The target is the HTH LytTR-type domain-containing protein from Eubacteriales.

Target sequence: MGECKLLIKENEGILVCGNSTRVARIRVRDINYISCDNRIITIHTDGFQDSFYGKIGEVYNVLKGYGFEYVNESEIVNIMKIRKMHTNYVVLHEETELICSKTCKHRVRELMWN

Starting nanobody, numbered sequentially along its chain: QVQLQESGGGLVQAGGSLRLSCAASGQTSSLLLIGWFRQAPGKEREFVALITWKDGSPYYADSVQGRFTISRDNAETTVYLQMNSLKPEDTAVYYCAANSGGVIRSPSKYLYWGQGTQVTVSS

The predicted pose of the binder on its target:
Amino acid sequence: MGECKLLIKENEGILVCGNSTRVARIRVRDINYISCDNRIITIHTDGFQDSFYGKIGEVYNVLKGYGFEYVNESEIVNIMKIRKMHTNYVVLHEETELICSKTCKHRVRELMWN
Amino acid sequence: QVQLQESGGGLVQAGGSLRLSCAASGQTSSLLLIGWFRQAPGKEREFVALITWKDGSPYYADSVQGRFTISRDNAETTVYLQMNSLKPEDTAVYYCAANSGGVIRSPSKYLYWGQGTQVTVSS
């Protein structure tokens, strides 16, 4: 089975993602955003990224309580990593610019004010 | 897999207009962004304009805002770039590009590219 299992080690602030052939430990606070392309999930941090087979909805369910939210249908952003929000896109502290879809704008803007 | 094919390039006098087309085929249901980059001789490939695949929202580079219009057909399989008030500095190879991710300006994040169409604006 190539699909990864996901869990949070809350005391450590660590996201663990793994299956029978690999395991990765990623500090939640280091995550900038997560992307999905055809079931390939990529977790983007400064300096590296990790990819695995999965479903973005499962990643959201694990991370939504830690300040993560959809910015569009294919990407989840760490709200704490957004430097600036424009009408239709966000700019991350590491300078990535991500489209912010019509369906996601209100929620992302709300979270940035709170 | 997505295939992209550009057309509509050519030679035009400064102040003139051209319309580029990009036909998308294959597994297009996963796309989030489609649009245009350009590369002038001796320069890096730069963002021009994009449109969101599903809801048709356009985004433009500052250098083309107000002069270029990106749009898509009713079937949402062809994307157009209407280029008005062309200047010699718009001379470049124009590439259609598409991605299932939402990164706007970085060419390295786009997975699918056409072969390019030359636009030459003479003074």
């Amino acid at each position: 089975m190539g699909e990864c299992k996901l869990l949070i080690k809350e005391n450590e602030g660590i996201l663990v993602c793994g299956n029978s052939t690999r395991v990765a430990r990623i500090r939640v606070r280091d995550i900038n955003y997560i992307s999905c392309d055809n079931r390939i999930i990529t977790i983007h941090t400064d300096g590296f990224q990790d990819s695995f087979y999965g479903k973005i909805g499962e990643v959201y369910n694990v991370l939504k309580g830690y300040g993560f939210e959809y910015v569009n249908e294919s990407e989840i952003v760490n709200i704490m990593k957004i430097r600036k929000m424009h009408t239709n896109y966000v700019v991350l502290h590491e300078e990535t610019e991500l489209i912010c879809s019509k369906t996601c704008k209100h929620r992302v803007r709300e979270l940035m004010w709170n | 897999q997505v295939q992209l094919q550009e057309s509509g390039g050519g030679l035009v006098q400064a102040g003139g207009s051209l319309r580029l087309s990009c036909a998308a085929s294959g597994q297009t249901s996963s796309l989030l962004l489609i649009g245009w980059f350009r590369q002038a001789p001796g320069k890096e490939r730069e963002f021009v304009a994009l449109i969101t695949w599903k809801d048709g929202s356009p985004y433009y580079a500052d250098s083309v805002q107000g002069r270029f219009t990106i749009s898509r057909d009713n079937a949402e399989t062809t994307v157009y770039l209407q280029m008005n008030s062309l200047k010699p500095e718009d001379t470049a190879v124009y590439y259609c590009a598409a991605n299932s991710g939402g990164v706007i300006r970085s060419p390295s994040k786009y997975l699918y590219w056409g072969q390019g169409t030359q636009v030459t604006v003479s003074s």

All structures and binding outcomes here are computed predictions, and none is measured.

The first mutant is p.Ile104Leu+p.Lys109Ala, both in the binder's CDR3. Ile104 rests against target Tyr89 and Ile99 and shares a backbone hydrogen bond with target Glu97, while Lys109 grazes target Tyr33, His44 and Gln49. Carrying these swaps, the binder is predicted to bind far less well than the starting design. It cannot be placed reliably on the target, so contacts cannot show whether the altered branching or the lost charge matters more.

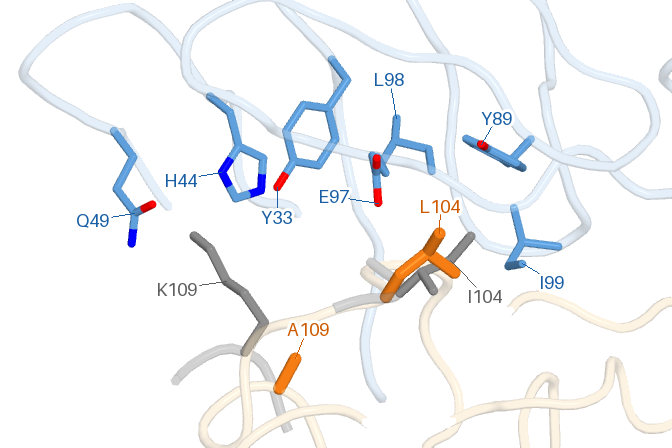
The p.Ile104Leu+p.Lys109Ala swaps, with old side chains in gray, new ones in orange, and target residues including Tyr33, Tyr89 and Ile99 in blue. In every panel, a dashed line is a polar contact in that particular model; the discussion ignores those that don't recur across predictions.

In p.Leu32Arg+p.Lys109Ala, the same lysine swap joins one in CDR1, where Leu32 lies against target Asn72, Glu73 and Ile99. Against the starting design, this mutant loses heavily on predicted affinity. Again no dependable complex emerges. The shared removal of Lys109 is a suspect, although neither mutant isolates it.

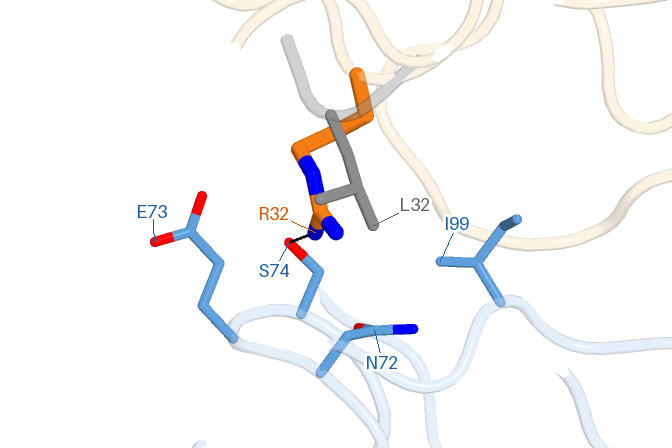
The p.Leu32Arg swap beside target Asn72, Glu73, Ser74 and Ile99.

The mutant p.Val103Lys+p.Arg105His changes two CDR3 residues: Val103 contacts target Thr96, and Arg105 forms a salt bridge with target Glu97. Modelling suggests much poorer binding, with no trustworthy placement. Histidine is short and mostly neutral, so it probably cannot keep the bridge, and lysine may fit badly where a compact valine sits.

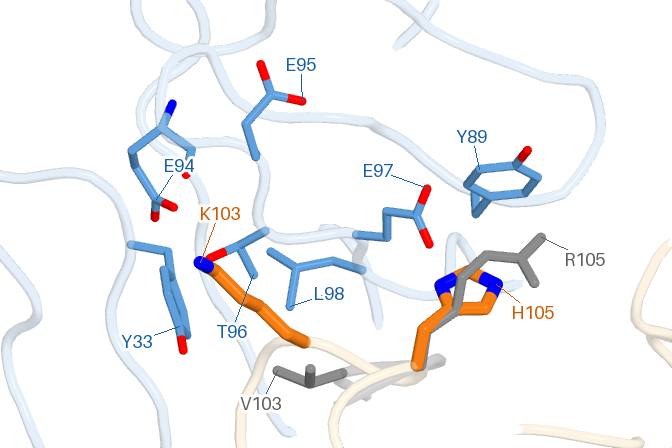
The p.Val103Lys+p.Arg105His mutant laid onto the earlier design's pose, near target Thr96, Glu97 and Leu98.

In CDR2, p.Thr52Asp+p.Asp55Glu replaces a threonine that leans on target Ile99 and an aspartate that just reaches target Lys102. Of the starting design and this mutant, the better predicted binder is the mutant. Asp52 only brushes target Ile99, but Glu55 lies along target Ser101 and Lys102 and hydrogen bonds to that lysine's backbone. Glutamate's extra methylene plausibly supplies the reach, though either swap could contribute. Both are carried forward in the best design so far.

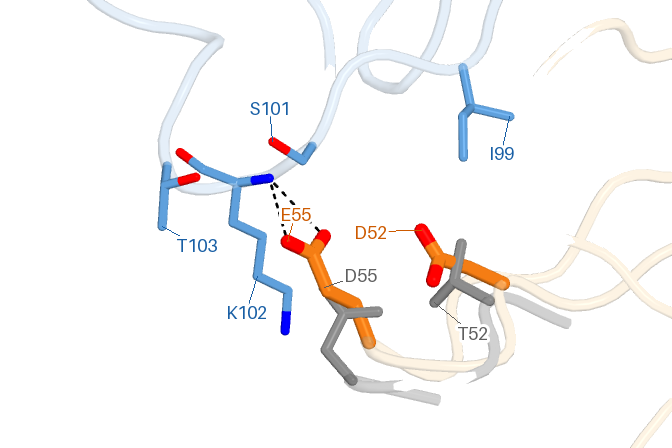
The p.Thr52Asp+p.Asp55Glu swaps with target Ile99, Ser101 and Lys102.

Next, p.Leu32Arg+p.Glu55Asp alters Leu32, now against target Asn72 and Ile99, and shortens the glutamate that meets target Ser101 and Lys102. With this pair, modelled binding is severely impaired relative to the best design so far. Arg32 keeps the leucine's neighbours without finding a salt bridge, Asp55 has no stable partner, and binder Ser100 loses its backbone hydrogen bond to target Ser74. An unpaired charge together with the lost contacts may explain the drop.

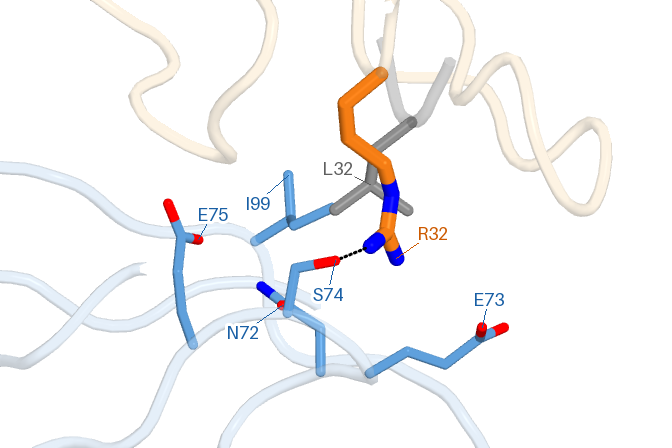
The p.Leu32Arg swap among target Asn72, Glu73, Glu75 and Ile99.

The mutant p.Ser100Gly+p.Gly102Tyr returns to CDR3. Ser100 hydrogen bonds to target Asp37 and, through its backbone, to target Ser74, while the Gly102 backbone bonds to target Glu75 and the target Ile99 backbone. Against the best design so far, the mutant loses by a wide margin on computed affinity. Its position is unresolved. A ring may not fit where the backbones approach so closely, and glycine at 100 cannot make the serine's side-chain bond.

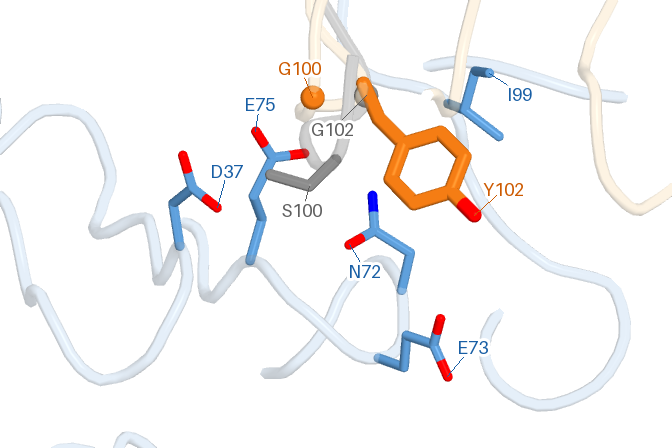
The p.Ser100Gly+p.Gly102Tyr swaps with target Asp37, Glu75 and Ile99.

With p.Asp52Tyr+p.Arg105Lys, the residues replaced are Asp52, in light contact with target Ile99, and Arg105, bridged to target Glu97. The calculation suggests far poorer binding and gives no reliable complex. Tyrosine may crowd the interface, or lysine may be an inadequate substitute for arginine's broad guanidinium group.

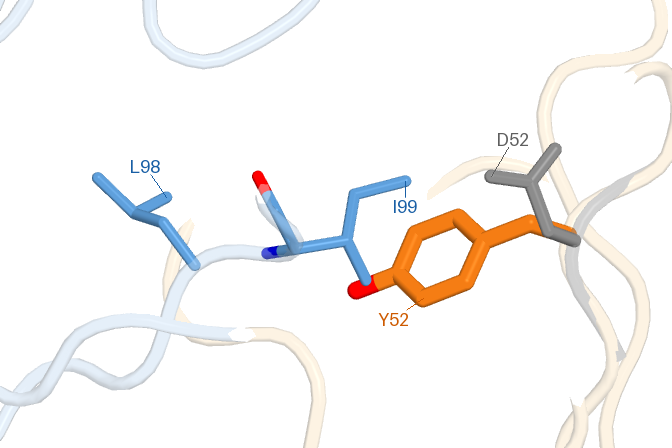
The p.Asp52Tyr swap laid onto the earlier design's pose, beside target Leu98 and Ile99.

The pair p.Glu55Ser+p.Gly101Arg changes the glutamate on target Ser101 and Lys102 and a CDR3 glycine that skims target Glu75. Of the two designs, the best so far is expected to be much the better binder. The mutant has no credible docked structure. Serine probably lacks the reach at 55, and arginine may be too bulky at 101.

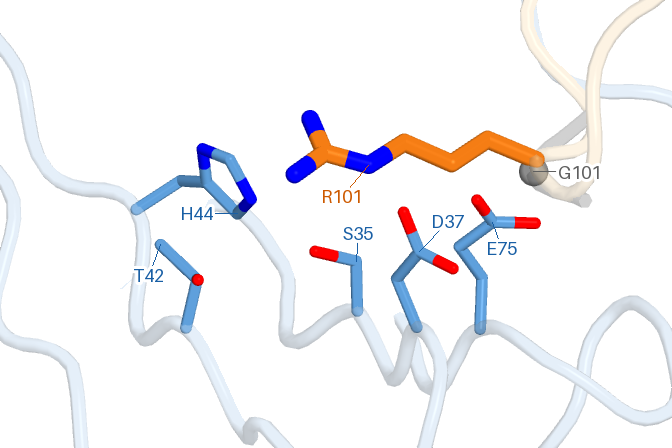
The p.Gly101Arg swap near target Asp37, His44 and Glu75.

In p.Leu33Met+p.Gly102Val, both old residues meet target Ile99: Leu33 by packing from CDR1, and Gly102 through its backbone, which also bonds to target Glu75. Carrying these swaps, the binder is greatly impaired in predicted binding and cannot be positioned with confidence. As with tyrosine, a side chain at 102 may obstruct backbone pairing, though methionine could share the blame.

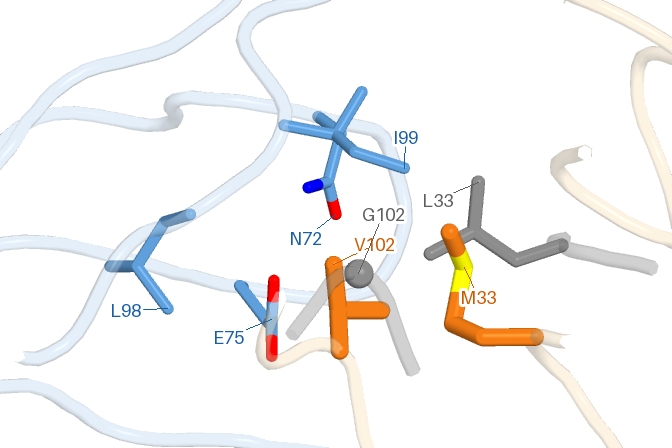
The p.Leu33Met+p.Gly102Val swaps with target Asn72, Glu75, Leu98 and Ile99.

The mutant p.Glu55Asp+p.Ile104Leu revisits Glu55, on target Ser101 and Lys102, and Ile104, on target Tyr89, Glu97 and Ile99. Against the best design so far, it roughly ties on predicted affinity and is not kept. Asp55 retains only packing against target Lys102, and binder Tyr59 loses its packing against target Tyr89. Leu104 still covers target Tyr89 and Ile99 and keeps the backbone bond to target Glu97. Leucine thus seems tolerable, which points further toward the lysine swap in the first mutant.

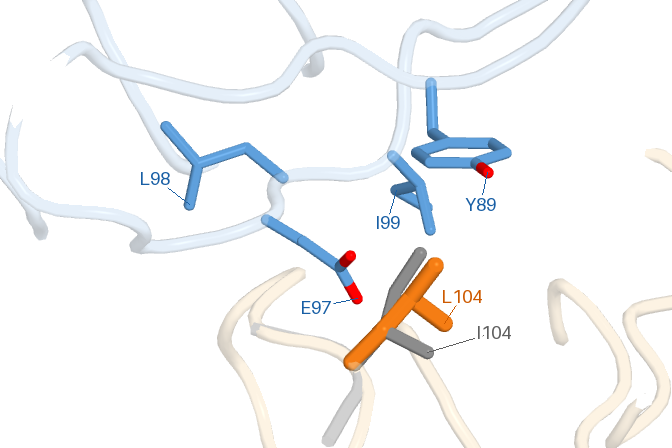
The p.Ile104Leu swap against target Tyr89, Glu97, Leu98 and Ile99.

Two light contacts change in p.Asp52Glu+p.Leu111Trp: Asp52 with target Ile99, and CDR3 Leu111 with target Asp37. Modelling suggests poorer binding. Glu52 grazes target Asn88 and Ile99, Trp111 settles against target Asp37, and binder Leu32 regains target Glu73. However, binder Glu55 loses target Ser101 and its bond to the target Lys102 backbone. The longer residue at 52 may displace CDR2 enough to outweigh the added packing.

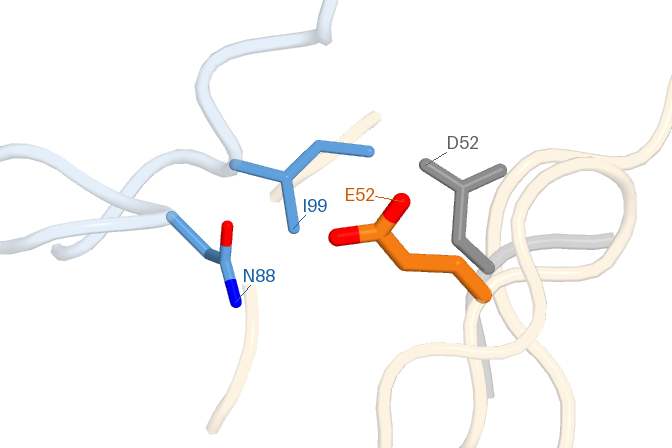
The p.Asp52Glu swap beside target Asn88 and Ile99.

The mutant p.Leu32Val+p.Lys54Arg replaces the leucine on target Asn72 and Ile99 and a CDR2 lysine that forms a salt bridge with target Glu73. Between it and the best design so far, the prediction favors the latter. Arg54 preserves the bridge, but Val32 only brushes target Ser74 and Ile99, and binder Ser100 loses its bond to target Ser74. Valine is probably too short to fill the site.

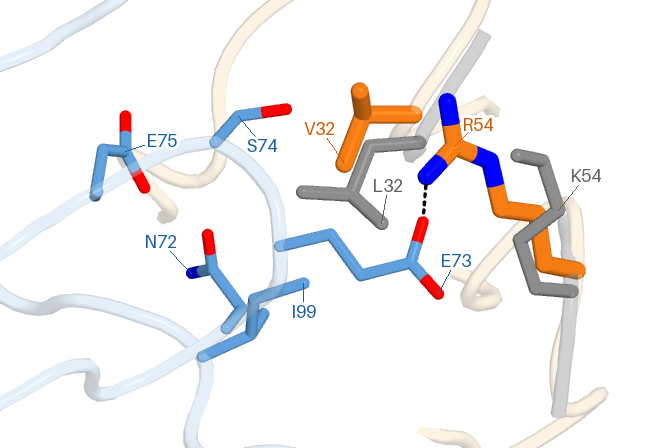
The p.Leu32Val+p.Lys54Arg swaps with target Asn72, Glu73, Ser74 and Ile99.

Two serines change in p.Ser57Asn+p.Ser100Arg. Ser57 in CDR2 scarcely reaches target Asn88, while Ser100 hydrogen bonds to target Asp37 and Ser74. With these swaps, predicted binding improves over the best design so far. Asn57 rests against target Asn88, and Arg100 forms a salt bridge with target Asp37 while keeping the backbone bond to target Ser74. Binder Leu32 also picks up target Glu73. The charge pair and the closer CDR2 contact may both help, and both swaps are carried forward.

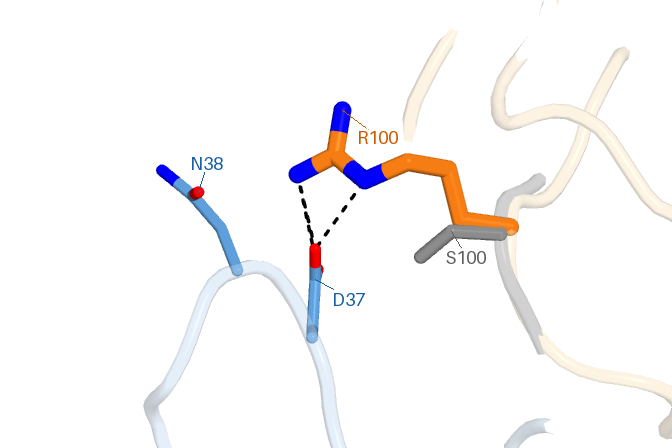
The p.Ser100Arg swap with target Asp37 and Asn38.

On this background, p.Leu32Arg+p.Ile104Leu alters the leucine on target Glu73 and Ile99 and the isoleucine on target Tyr89, Glu97 and Ile99. The mutant comes out about level with the best design so far on computed affinity and is not kept. Leu104 preserves the isoleucine's contacts. Arg32 now bridges to target Glu73 while still touching target Ile99, but binder Arg100 loses its backbone bond to target Ser74, so gain and loss may cancel.

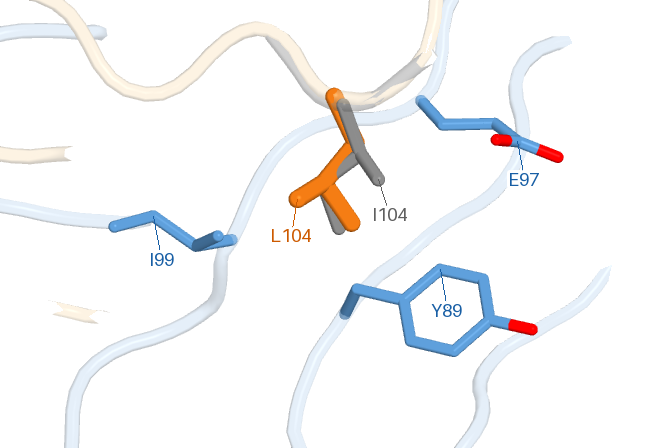
The p.Ile104Leu swap beside target Tyr89, Glu97 and Ile99.

The pair p.Glu55Asp+p.Lys109Ala shortens the glutamate on target Ser101 and Lys102 and the lysine that skims target Tyr33, His44 and Gln49. The calculation suggests poorer binding. Asp55 keeps its packing and hydrogen bond with target Lys102 but gives up target Ser101, and Ala109 has no lasting contact. Every mutant with Ala109 has fared worse, so the lysine may matter more than its light contacts imply.

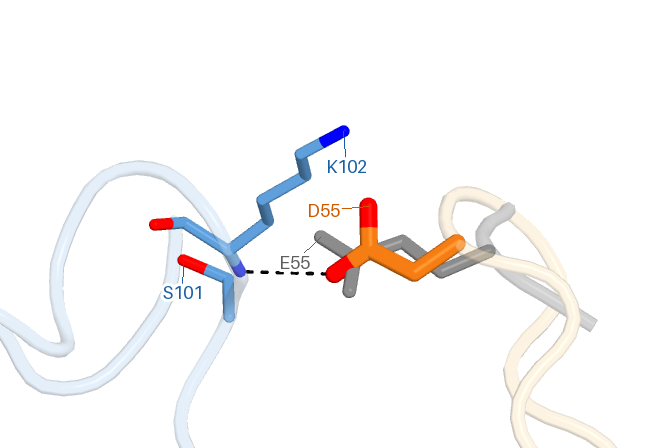
The p.Glu55Asp swap with target Ser101 and Lys102.

In p.Leu32Arg+p.Ser106Pro, the leucine on target Glu73 and Ile99 changes along with a CDR3 serine that has no stable target contact. Of this mutant and the best design so far, the better predicted binder is the mutant, and both swaps are kept. Arg32 again bridges to target Glu73 and touches target Ile99, and binder Arg100 again loses its bond to target Ser74. Pro106 grazes target Thr96, and binder Arg105 gains a backbone-to-backbone hydrogen bond with target Glu97. Since Arg32 only ties when paired with Leu104, proline may contribute by stiffening the loop in a shape suited to pairing.

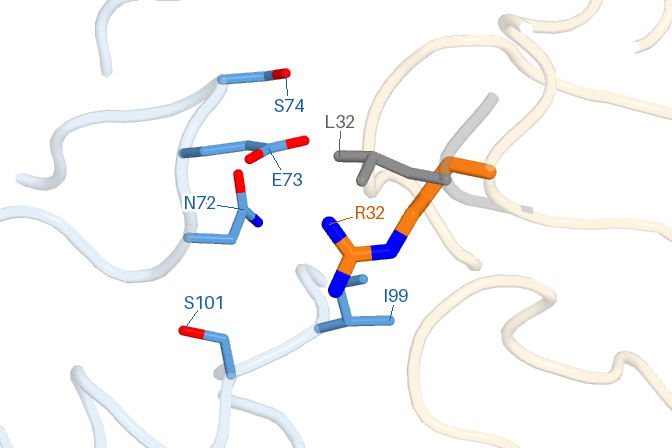
The p.Leu32Arg swap near target Glu73, Ser74, Ile99 and Ser101.

The mutant p.Arg100Thr+p.Leu111Thr replaces the arginine bridged to target Asp37 and a leucine that now has no steady partner. Carrying it, the binder is impaired in modelled binding relative to the best design so far. Thr100 offers target Asp37 a hydrogen bond instead, and Thr111 finds no stable contact. The lost charge pair is the likelier cause, although an indirect effect from position 111 remains possible.

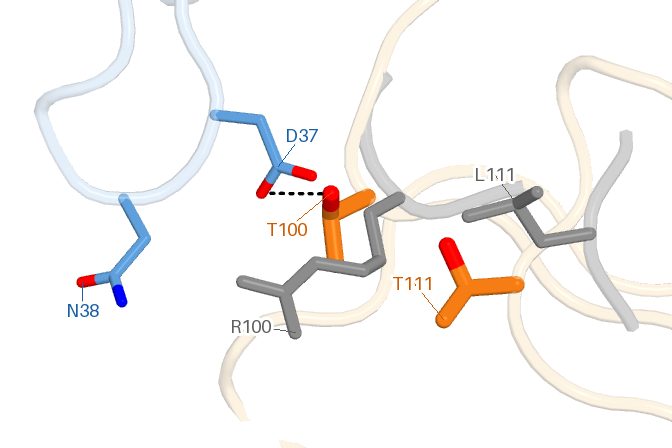
The p.Arg100Thr+p.Leu111Thr swaps with target Asp37 and Asn38.

The best design overall is p.Leu32Arg+p.Thr52Asp+p.Asp55Glu+p.Ser57Asn+p.Ser100Arg+p.Ser106Pro. It is predicted to bind far better than the start, with a confidently modelled interface.

Final sequence: QVQLQESGGGLVQAGGSLRLSCAASGQTSSLRLIGWFRQAPGKEREFVALIDWKEGNPYYADSVQGRFTISRDNAETTVYLQMNSLKPEDTAVYYCAANRGGVIRPPSKYLYWGQGTQVTVSS

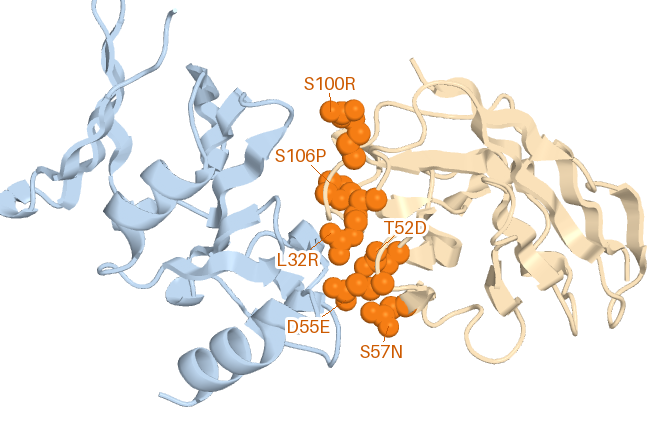
The whole final complex, with the target in pale blue, the binder in pale orange, and side chains that differ from the start as orange spheres.

The predictions favor a binder whose CDR3 pairs its backbone with the target strand at Glu97 and Ile99, using binder Gly102, Ile104 and Arg105, perhaps steadied by Pro106. Hydrophobic side chains surround that pairing. Binder Leu33, Tyr59 and Ile104 cover target Ile99, the latter two also meet target Tyr89, and binder Val103 sits on target Thr96 and Leu98. Leucine appears acceptable at 104.

Around this core, the predictions favor positive side chains facing the target's acids: binder Arg100 at target Asp37, Arg105 at target Glu97, and Lys54 and Arg32 at target Glu73. Arg32 seems to depend on context, as it forms its bridge only in designs that also carry Asn57 and Arg100. At the edges, the preferred binder has Glu55 reaching target Ser101 and Lys102, and Lys109, which in the final model hydrogen bonds to target Tyr33.

The changes to avoid in the binder are side chains at glycines 101 and 102, residues larger than aspartate at 52, valine at 32, lysine at 103, and loss of Arg100, Arg105 or Lys109. Each of these cautions is inferred from paired swaps, so the share due to any one position remains uncertain.